# Minibinder variants against a TF-B3 domain-containing protein

The target was a TF-B3 domain-containing protein from malvids.

Target sequence: MKMISKLLTNTDVEKSLLVPSSSLGVLPFEEGHFFNINVIDKVGKAWSFPCFIQQSEGIESSVVSVGWLKFLCDRDVRVGDMVFLHQESMDDDSTGTGAQLKIEVKRKIRLLGEDIWAAVE

Starting binder sequence: MTTEEKIYEKLSDYFDFEIIGKDDENLGGYDLYFARDLDDPDDDTELFFAVKGDSVTFRDYDNNIKRVSLN

Folding the sequences together gives this model.
């Protein structure tokens, strides 16, 4: 099961989500440099995020820019929130290798003197 | 003309769109432009335009990669 977690920066929230290409299982020399990822959020809504793979000379891994601005606006995501993108196996496992990406966003809140990460919905 | 104005001029034949953001902090020398697809009734995706030098690269509705001169 793959899991990506990232503490969101100003760039991630104002422009595009930046992730290492290895986190998405994408080879650095993918034809066309574009692909889409289909994700399902906590409430079951499907999103299609366009992605662009950037390869820089001298960098050990490429970076993927994920276009998610509509999702940010819809969910009121903020700098300092944490995004989780994880691949889930099918519960019944009957169809084999199928995988589904799920996206979650959590925000740190202070409750009773303790920091907890609460879901942003 | 600004780059956004050139994009609107050159890509209007491909999409009915509104640019909603730009990412010029990239490692490969591309400026990325994000646009709302005004013809998308589900409003569940956005358009990406990758600009480098005098050309823009994008994915058309048939999933073909296109490269268009901004000149």
């Amino acid at each position: 099961m793959k899991m990506i977690s990232k503490l969101l920066t100003n760039t991630d929230v104002e422009k595009s989500l930046l992730v290492p290409s290895s986190s998405l299982g994408v080879l650095p020399f993918e034809e066309g440099h574009f692909f889409n990822i289909n994700v399902i959020d906590k409430v079951g809504k499907a999103w299609s995020f366009p992605c662009f793979i950037q390869q820089s000379e001298g960098i050990e891994s490429s970076v993927v820019s994920v276009g998610w601005l509509k999702f940010l606006c819809d969910r009121d995501v903020r700098v300092g929130d944490m995004v989780f993108l994880h691949q889930e196996s099918m519960d019944d496992d009957s169809t084999g290798t199928g995988a589904q990406l799920k996206i979650e966003v959590k925000r740190k809140i202070r409750l009773l003197g303790e920091d907890i990460w609460a879901a942003v919905e | 003309m600004t780059t956004e104005e050139k994009i609107y001029e050159k890509l209007s034949d491909y999409f009915d769109f509104e640019i909603i953001g730009k990412d010029d902090e990239n490692l490969g020398g591309y400026d990325l432009y994000f646009a709302r697809d005004l013809d998308d009734p589900d409003d569940d995706t956005e358009l990406f335009f990758a600009v480098k030098g005098d050309s823009v690269t994008f994915r058309d509705y048939d999933n073909n990669i296109k490269r268009v001169s901004l000149n």

All structures and changes in binding described here were predicted by computation, and none was checked by measurement.

## 1. L32->Y

Variant L32->Y was predicted to be affinity-lowering. L32, on the binder's second strand, had rested against target F52. The tyrosine variant could not be placed reliably on the target, so no contacts explained the loss. The starting design remained the current lead.

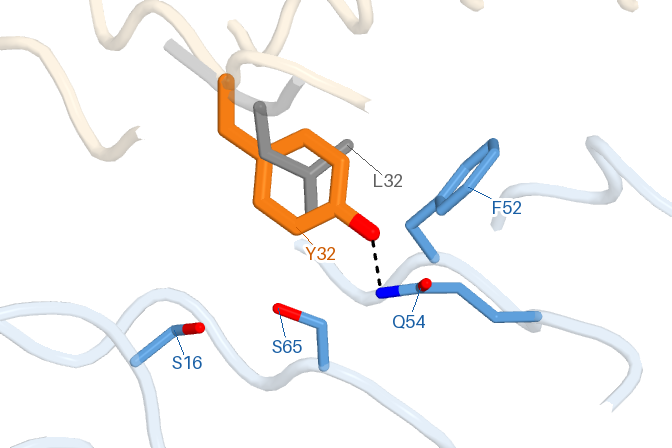
L32->Y beside target S16, F52, Q54 and S65, with the old side chain gray, the new one orange and target residues blue. Only one of the repeated predictions is pictured each time, with dashes for its possible hydrogen bonds; some don't hold up in repeat predictions, and the text doesn't count them.

## 2. T45->Q

The binder with T45->Q was expected to bind about as avidly as the current lead. Loop residue T45 had hydrogen-bonded to the backbone of target S48 and, through its own backbone, to target K70. Glutamine only leaned on S48, suggesting that those bonds added little. The mutation was not kept.

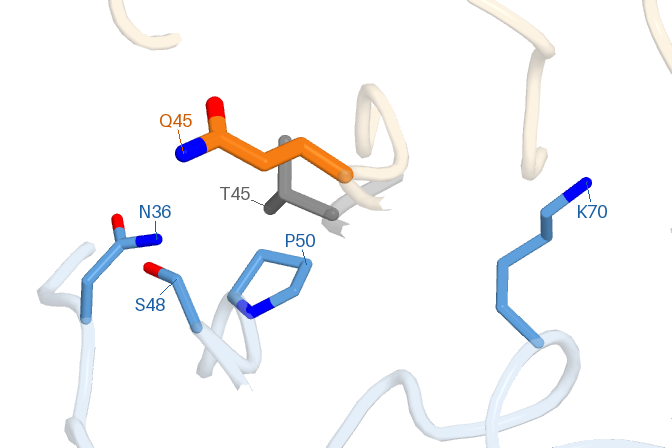
T45->Q near target S48, P50 and K70.

## 3. T45->S

Against the current lead, T45->S was predicted to leave binding essentially unchanged. The smaller serine only grazed target S48 and K70, again implying that little depended on this loop residue's contacts. Threonine stayed.

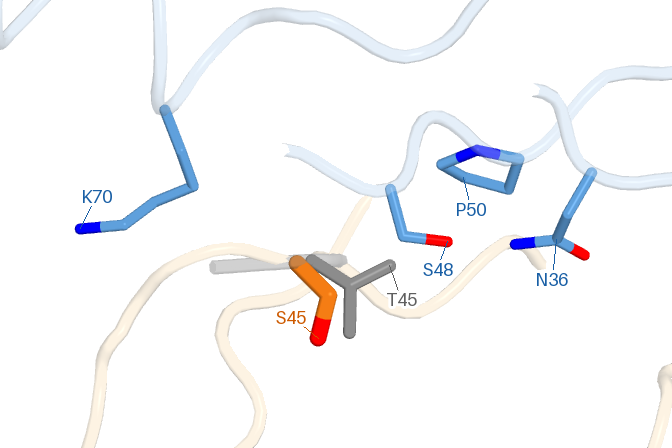
T45->S with target N36, S48, P50 and K70.

## 4. F48->M

The binder was modified through F48->M, and its predicted affinity rose. On the third strand, F48 had contacted target F34, P50, C51, F52, S65 and G67. Methionine kept the first four, and its flexible, nonpolar chain may have fitted this hydrophobic patch better than a rigid ring. Elsewhere, binder R59 gained packing against target F34, while binder R36 came near the like-charged target K70. This design became the current lead.

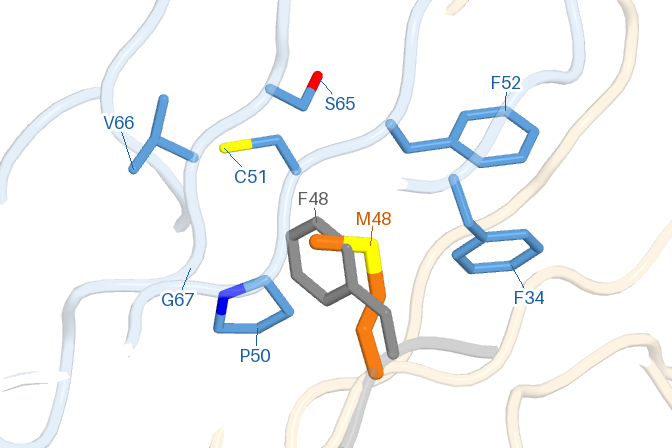
F48->M against target F34, P50, C51 and F52.

## 5. L27->S

What L27->S did to modelled binding was leave it much as it was. In this binder loop, leucine had touched target S56, whereas serine hydrogen-bonded to the backbone of target Q55. One contact may have offset the other, and leucine was retained.

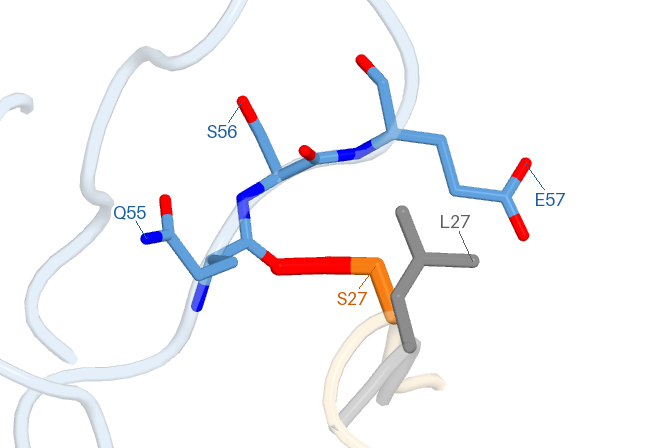
L27->S alongside target Q55, S56 and E57.

## 6. M48->Q

Variant M48->Q was predicted to be strongly affinity-lowering and was dropped. Methionine had covered target F34, P50, C51 and F52, but the glutamine variant gave no dependable model of the complex. Glutamine is similar in length, so its polar amide was the likely problem on this nonpolar surface.

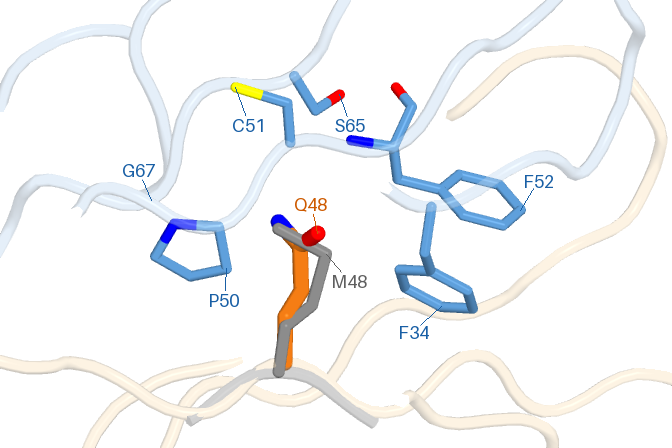
M48->Q amid target F34, P50, C51 and F52.

## 7. E25->R

The binder with E25->R was expected to bind more avidly than the current lead. Loop residue E25 had formed a salt bridge with target K15. Arginine instead hydrogen-bonded to target T11 and to the side chain and backbone of S16, and lay against L18. Binder L27 also gained packing with target L18 and Q54. Arginine's reach and multiple hydrogen-bond donors apparently outweighed the lost charge pair. The mutation joined F48->M in the current lead.

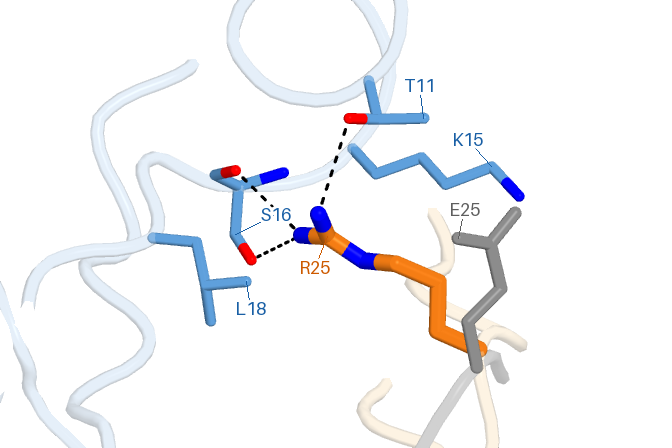
E25->R facing target T11, K15, S16 and L18.

## 8. M48->W

Against the current lead, M48->W was predicted to make a far poorer binder. Tryptophan kept methionine's partners and added target S65, V66 and G67. Other contacts shifted too: binder K52 gained a salt bridge with target E31, but binder I20 lost target L69 and binder F34 lost target G67. The bulky indole may have pushed the surrounding interface out of position. Methionine stayed.

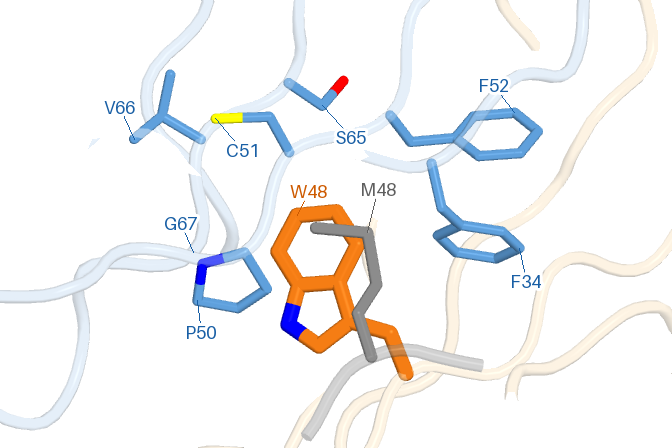
M48->W with target F34, P50, F52, S65, V66 and G67.

## 9. T57->I

With T57->I, the binder's computed affinity held roughly steady. On the fourth strand, threonine had touched target F34, and isoleucine reached target F52 as well. A nonpolar side chain is compatible with these rings, but the added contact brought no evident benefit, and the mutation was not carried forward.

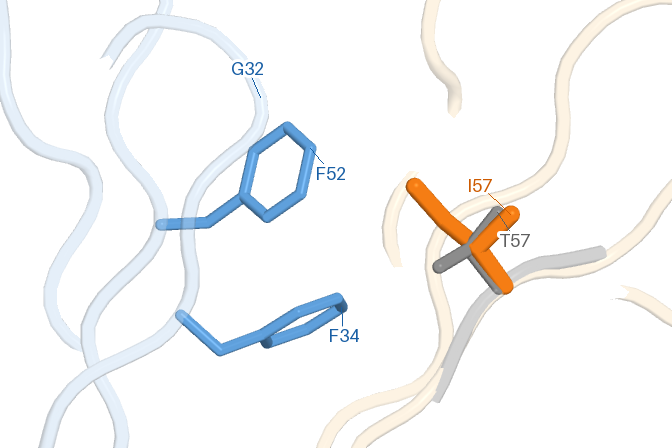
T57->I near target G32, F34 and F52.

## 10. M48->Q

What M48->Q did to predicted binding, now with R25 in the binder, was weaken it greatly. Glutamine still met target F34 and P50 but lacked methionine's contacts with C51 and F52. This supported the inference that the patch needed nonpolar coverage, since an amide is costly to bury without hydrogen-bond partners. The current lead stood.

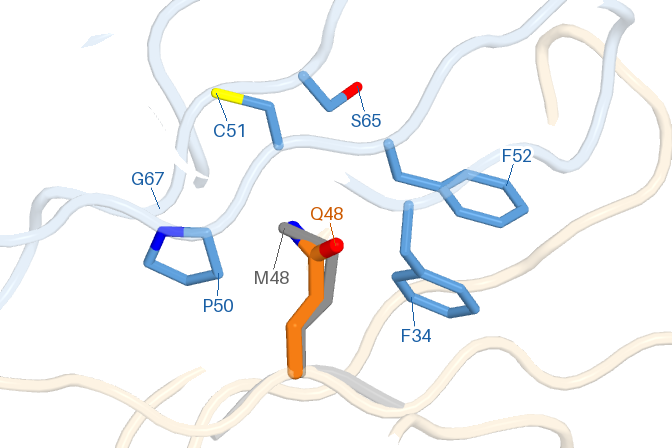
M48->Q beside target F34, P50, C51 and F52.

## 11. R25->K

Variant R25->K was computed to be affinity-lowering. Lysine kept the positive charge but merely rested against target T11, without arginine's hydrogen bonds to T11 and S16 or its contact with L18. Charge alone therefore seemed insufficient to account for arginine's advantage, and R25 was retained.

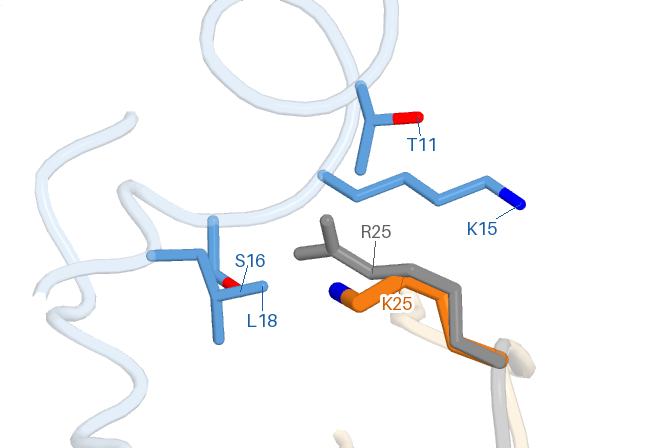
R25->K next to target T11, K15, S16 and L18.

## 12. E46->W

The binder with E46->W was expected to bind far less avidly than the current lead. Loop residue E46 had nestled against target P50 and the stretch from G67 to K70, hydrogen-bonding to the backbone of L69 and K70. Tryptophan kept only packing with those last two, and binder I20 lost target L69. A carboxylate can accept hydrogen bonds from backbone amides, a role the large indole probably could not replace. Glutamate stayed.

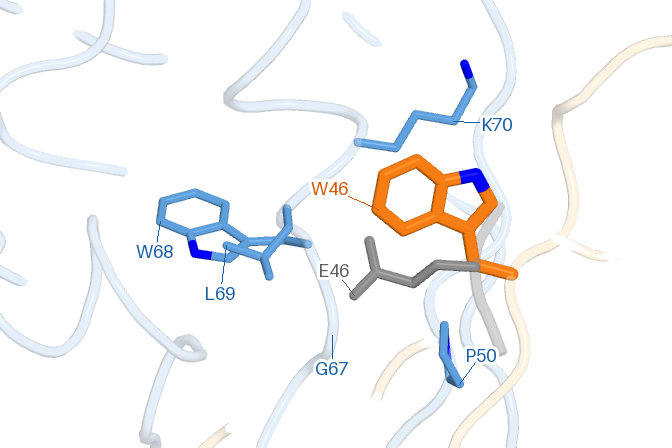
E46->W by target P50, G67, W68, L69 and K70.

## 13. D23->N

Against the current lead, D23->N was predicted to give an equivalent binder and was not adopted. At this first-strand position, both residues touched target K15 and hydrogen-bonded to target S16, so the negative charge appeared dispensable. Binder R25 lost its bonds to target S16 and its packing with L18, which suggested that these were not the whole source of its benefit.

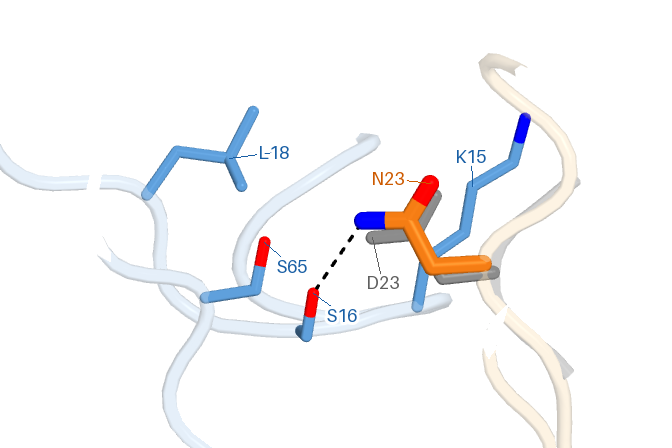
D23->N with target K15, S16, L18 and S65.

## 14. I20->Y

The binder was altered through I20->Y, and its modelled affinity fell. Like isoleucine, tyrosine lay against target L69 and K70 from the first strand, so the local contacts did not explain the decline. A backbone hydrogen bond between binder D44 and target S48 disappeared, perhaps because the larger ring shifted the fit. The mutation was discarded.

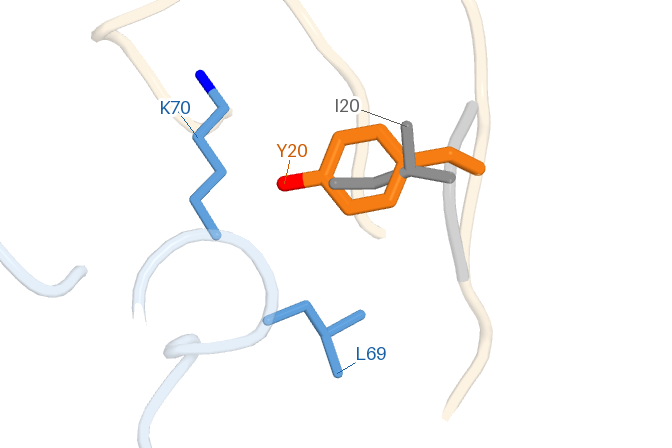
I20->Y against target L69 and K70.

## 15. Y30->F

What Y30->F did to predicted binding was leave it about the same. Either ring sat against target F52 from this binder loop, so the hydroxyl seemed to contribute little. The current lead kept its tyrosine.

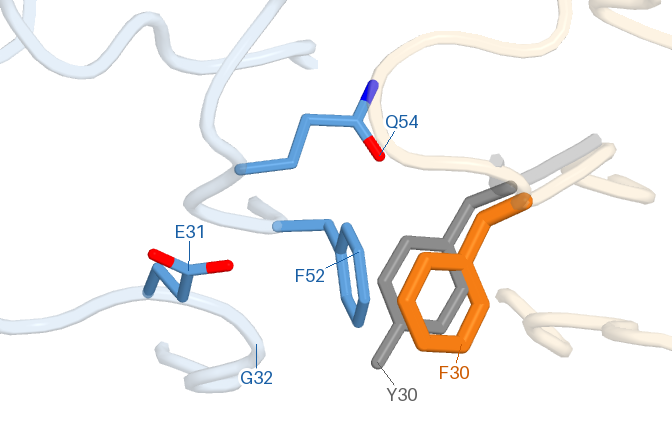
Y30->F near target E31, G32, F52 and Q54.

## 16. R36->D

Variant R36->D was predicted to be affinity-enhancing. On the second strand, arginine had held a positive charge close to target K70. Aspartate packed against that lysine and formed a salt bridge with it, plausibly turning repulsion into attraction. Binder D44 also gained contact with target W47. This design became the current lead, retaining M48 and R25.

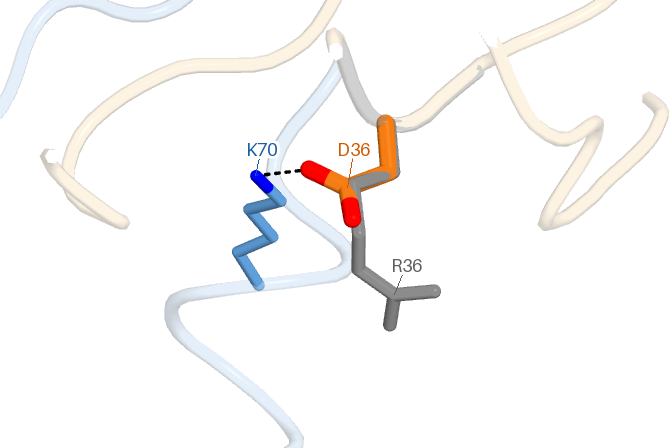
R36->D opposite target K70.

## 17. R25->Y

The binder with R25->Y was expected to bind less avidly than the current lead. Tyrosine preserved the contact with target L18 but none of arginine's hydrogen bonds to T11 and S16. Backbone-mediated bonds from binder G28 to target Q55 and from binder T45 to target K70 also went. Packing alone seemed a poor substitute for arginine's polar contacts, and the mutation was dropped.

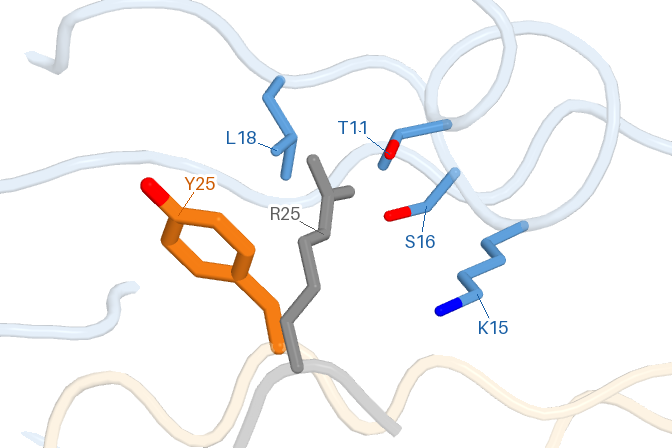
R25->Y among target T11, K15, S16 and L18.

## 18. Y30->L

Against the current lead, Y30->L was predicted to leave a comparable binder. Leucine maintained the contact with target F52, suggesting that nonpolar bulk sufficed without a ring. The binder lost hydrogen bonds to target S16, Q54 and Q55 and gained packing with target K15 and K70, with no clear net effect. Tyrosine remained.

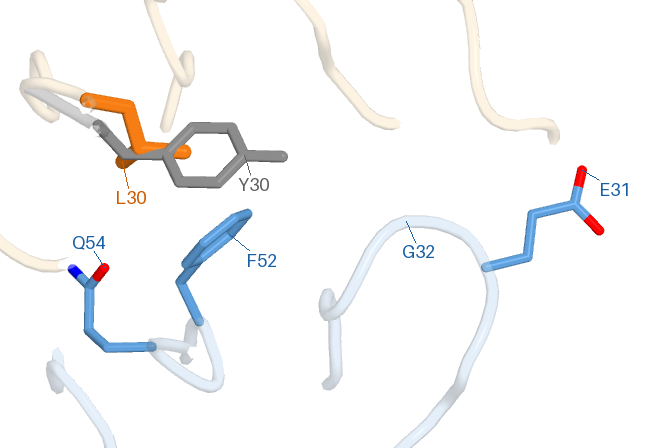
Y30->L alongside target G32, F52 and Q54.

## 19. M48->Y

With M48->Y, the binder's computed affinity fell sharply. Tyrosine retained methionine's partners, added target S65 and G67, and hydrogen-bonded to the S65 backbone. However, binder E46 lost packing with target W68 and L69, as did binder D23 with target S16. As with tryptophan, a large ring seemed to gain local contacts at the expense of the wider fit. It was not kept.

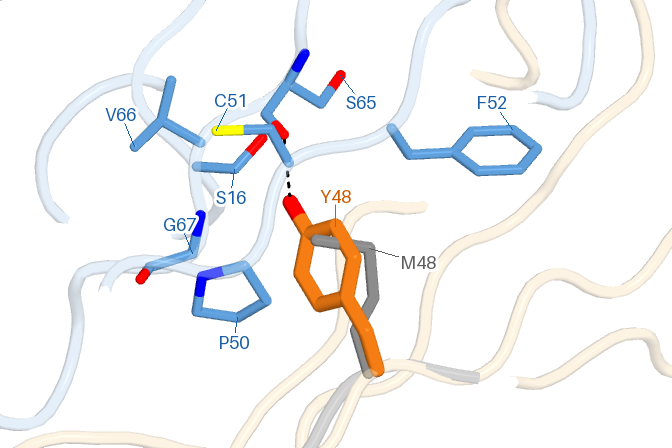
M48->Y with target P50, C51, F52, S65 and G67.

## What the predictions favored

The best design was design 16, which carried F48->M, E25->R and R36->D. It was predicted to bind far better than the start, and its interface was modelled with confidence.

Final binder sequence: MTTEEKIYEKLSDYFDFEIIGKDDRNLGGYDLYFADDLDDPDDDTELMFAVKGDSVTFRDYDNNIKRVSLN

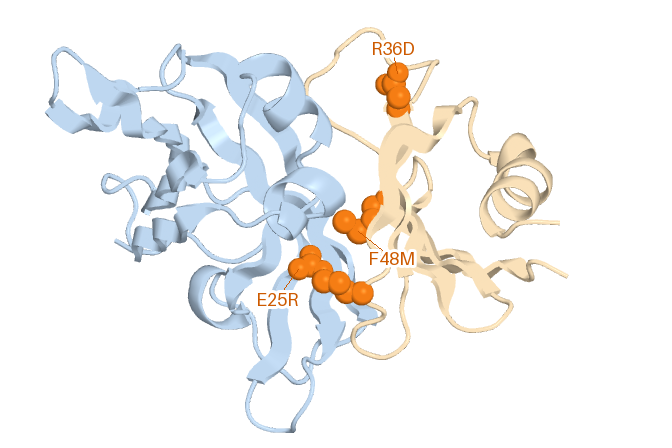
The final complex, with the target pale blue, the binder pale orange and the side chains changed by F48->M, E25->R and R36->D as orange spheres.

The predictions favored a flexible, nonpolar side chain at binder position 48, over target F34, P50, C51 and F52. Around it, they favored glutamate at 46 to engage the backbone of the target's W68 to K70 loop, aspartate at 36 to pair with target K70, and arginine at 25 to hydrogen-bond around target T11 and S16. Isoleucine at 20 and leucine at 32, facing target L69 and F52 respectively, both fared better than tyrosine. Binder positions 23, 27, 30, 45 and 57 tolerated the mutations tried.

The predictions argued against aromatic rings or glutamine at 48, tryptophan at 46, lysine or tyrosine in place of R25, and a positive charge at 36. On this target, matching shape and chemistry appeared to matter more than adding contacts.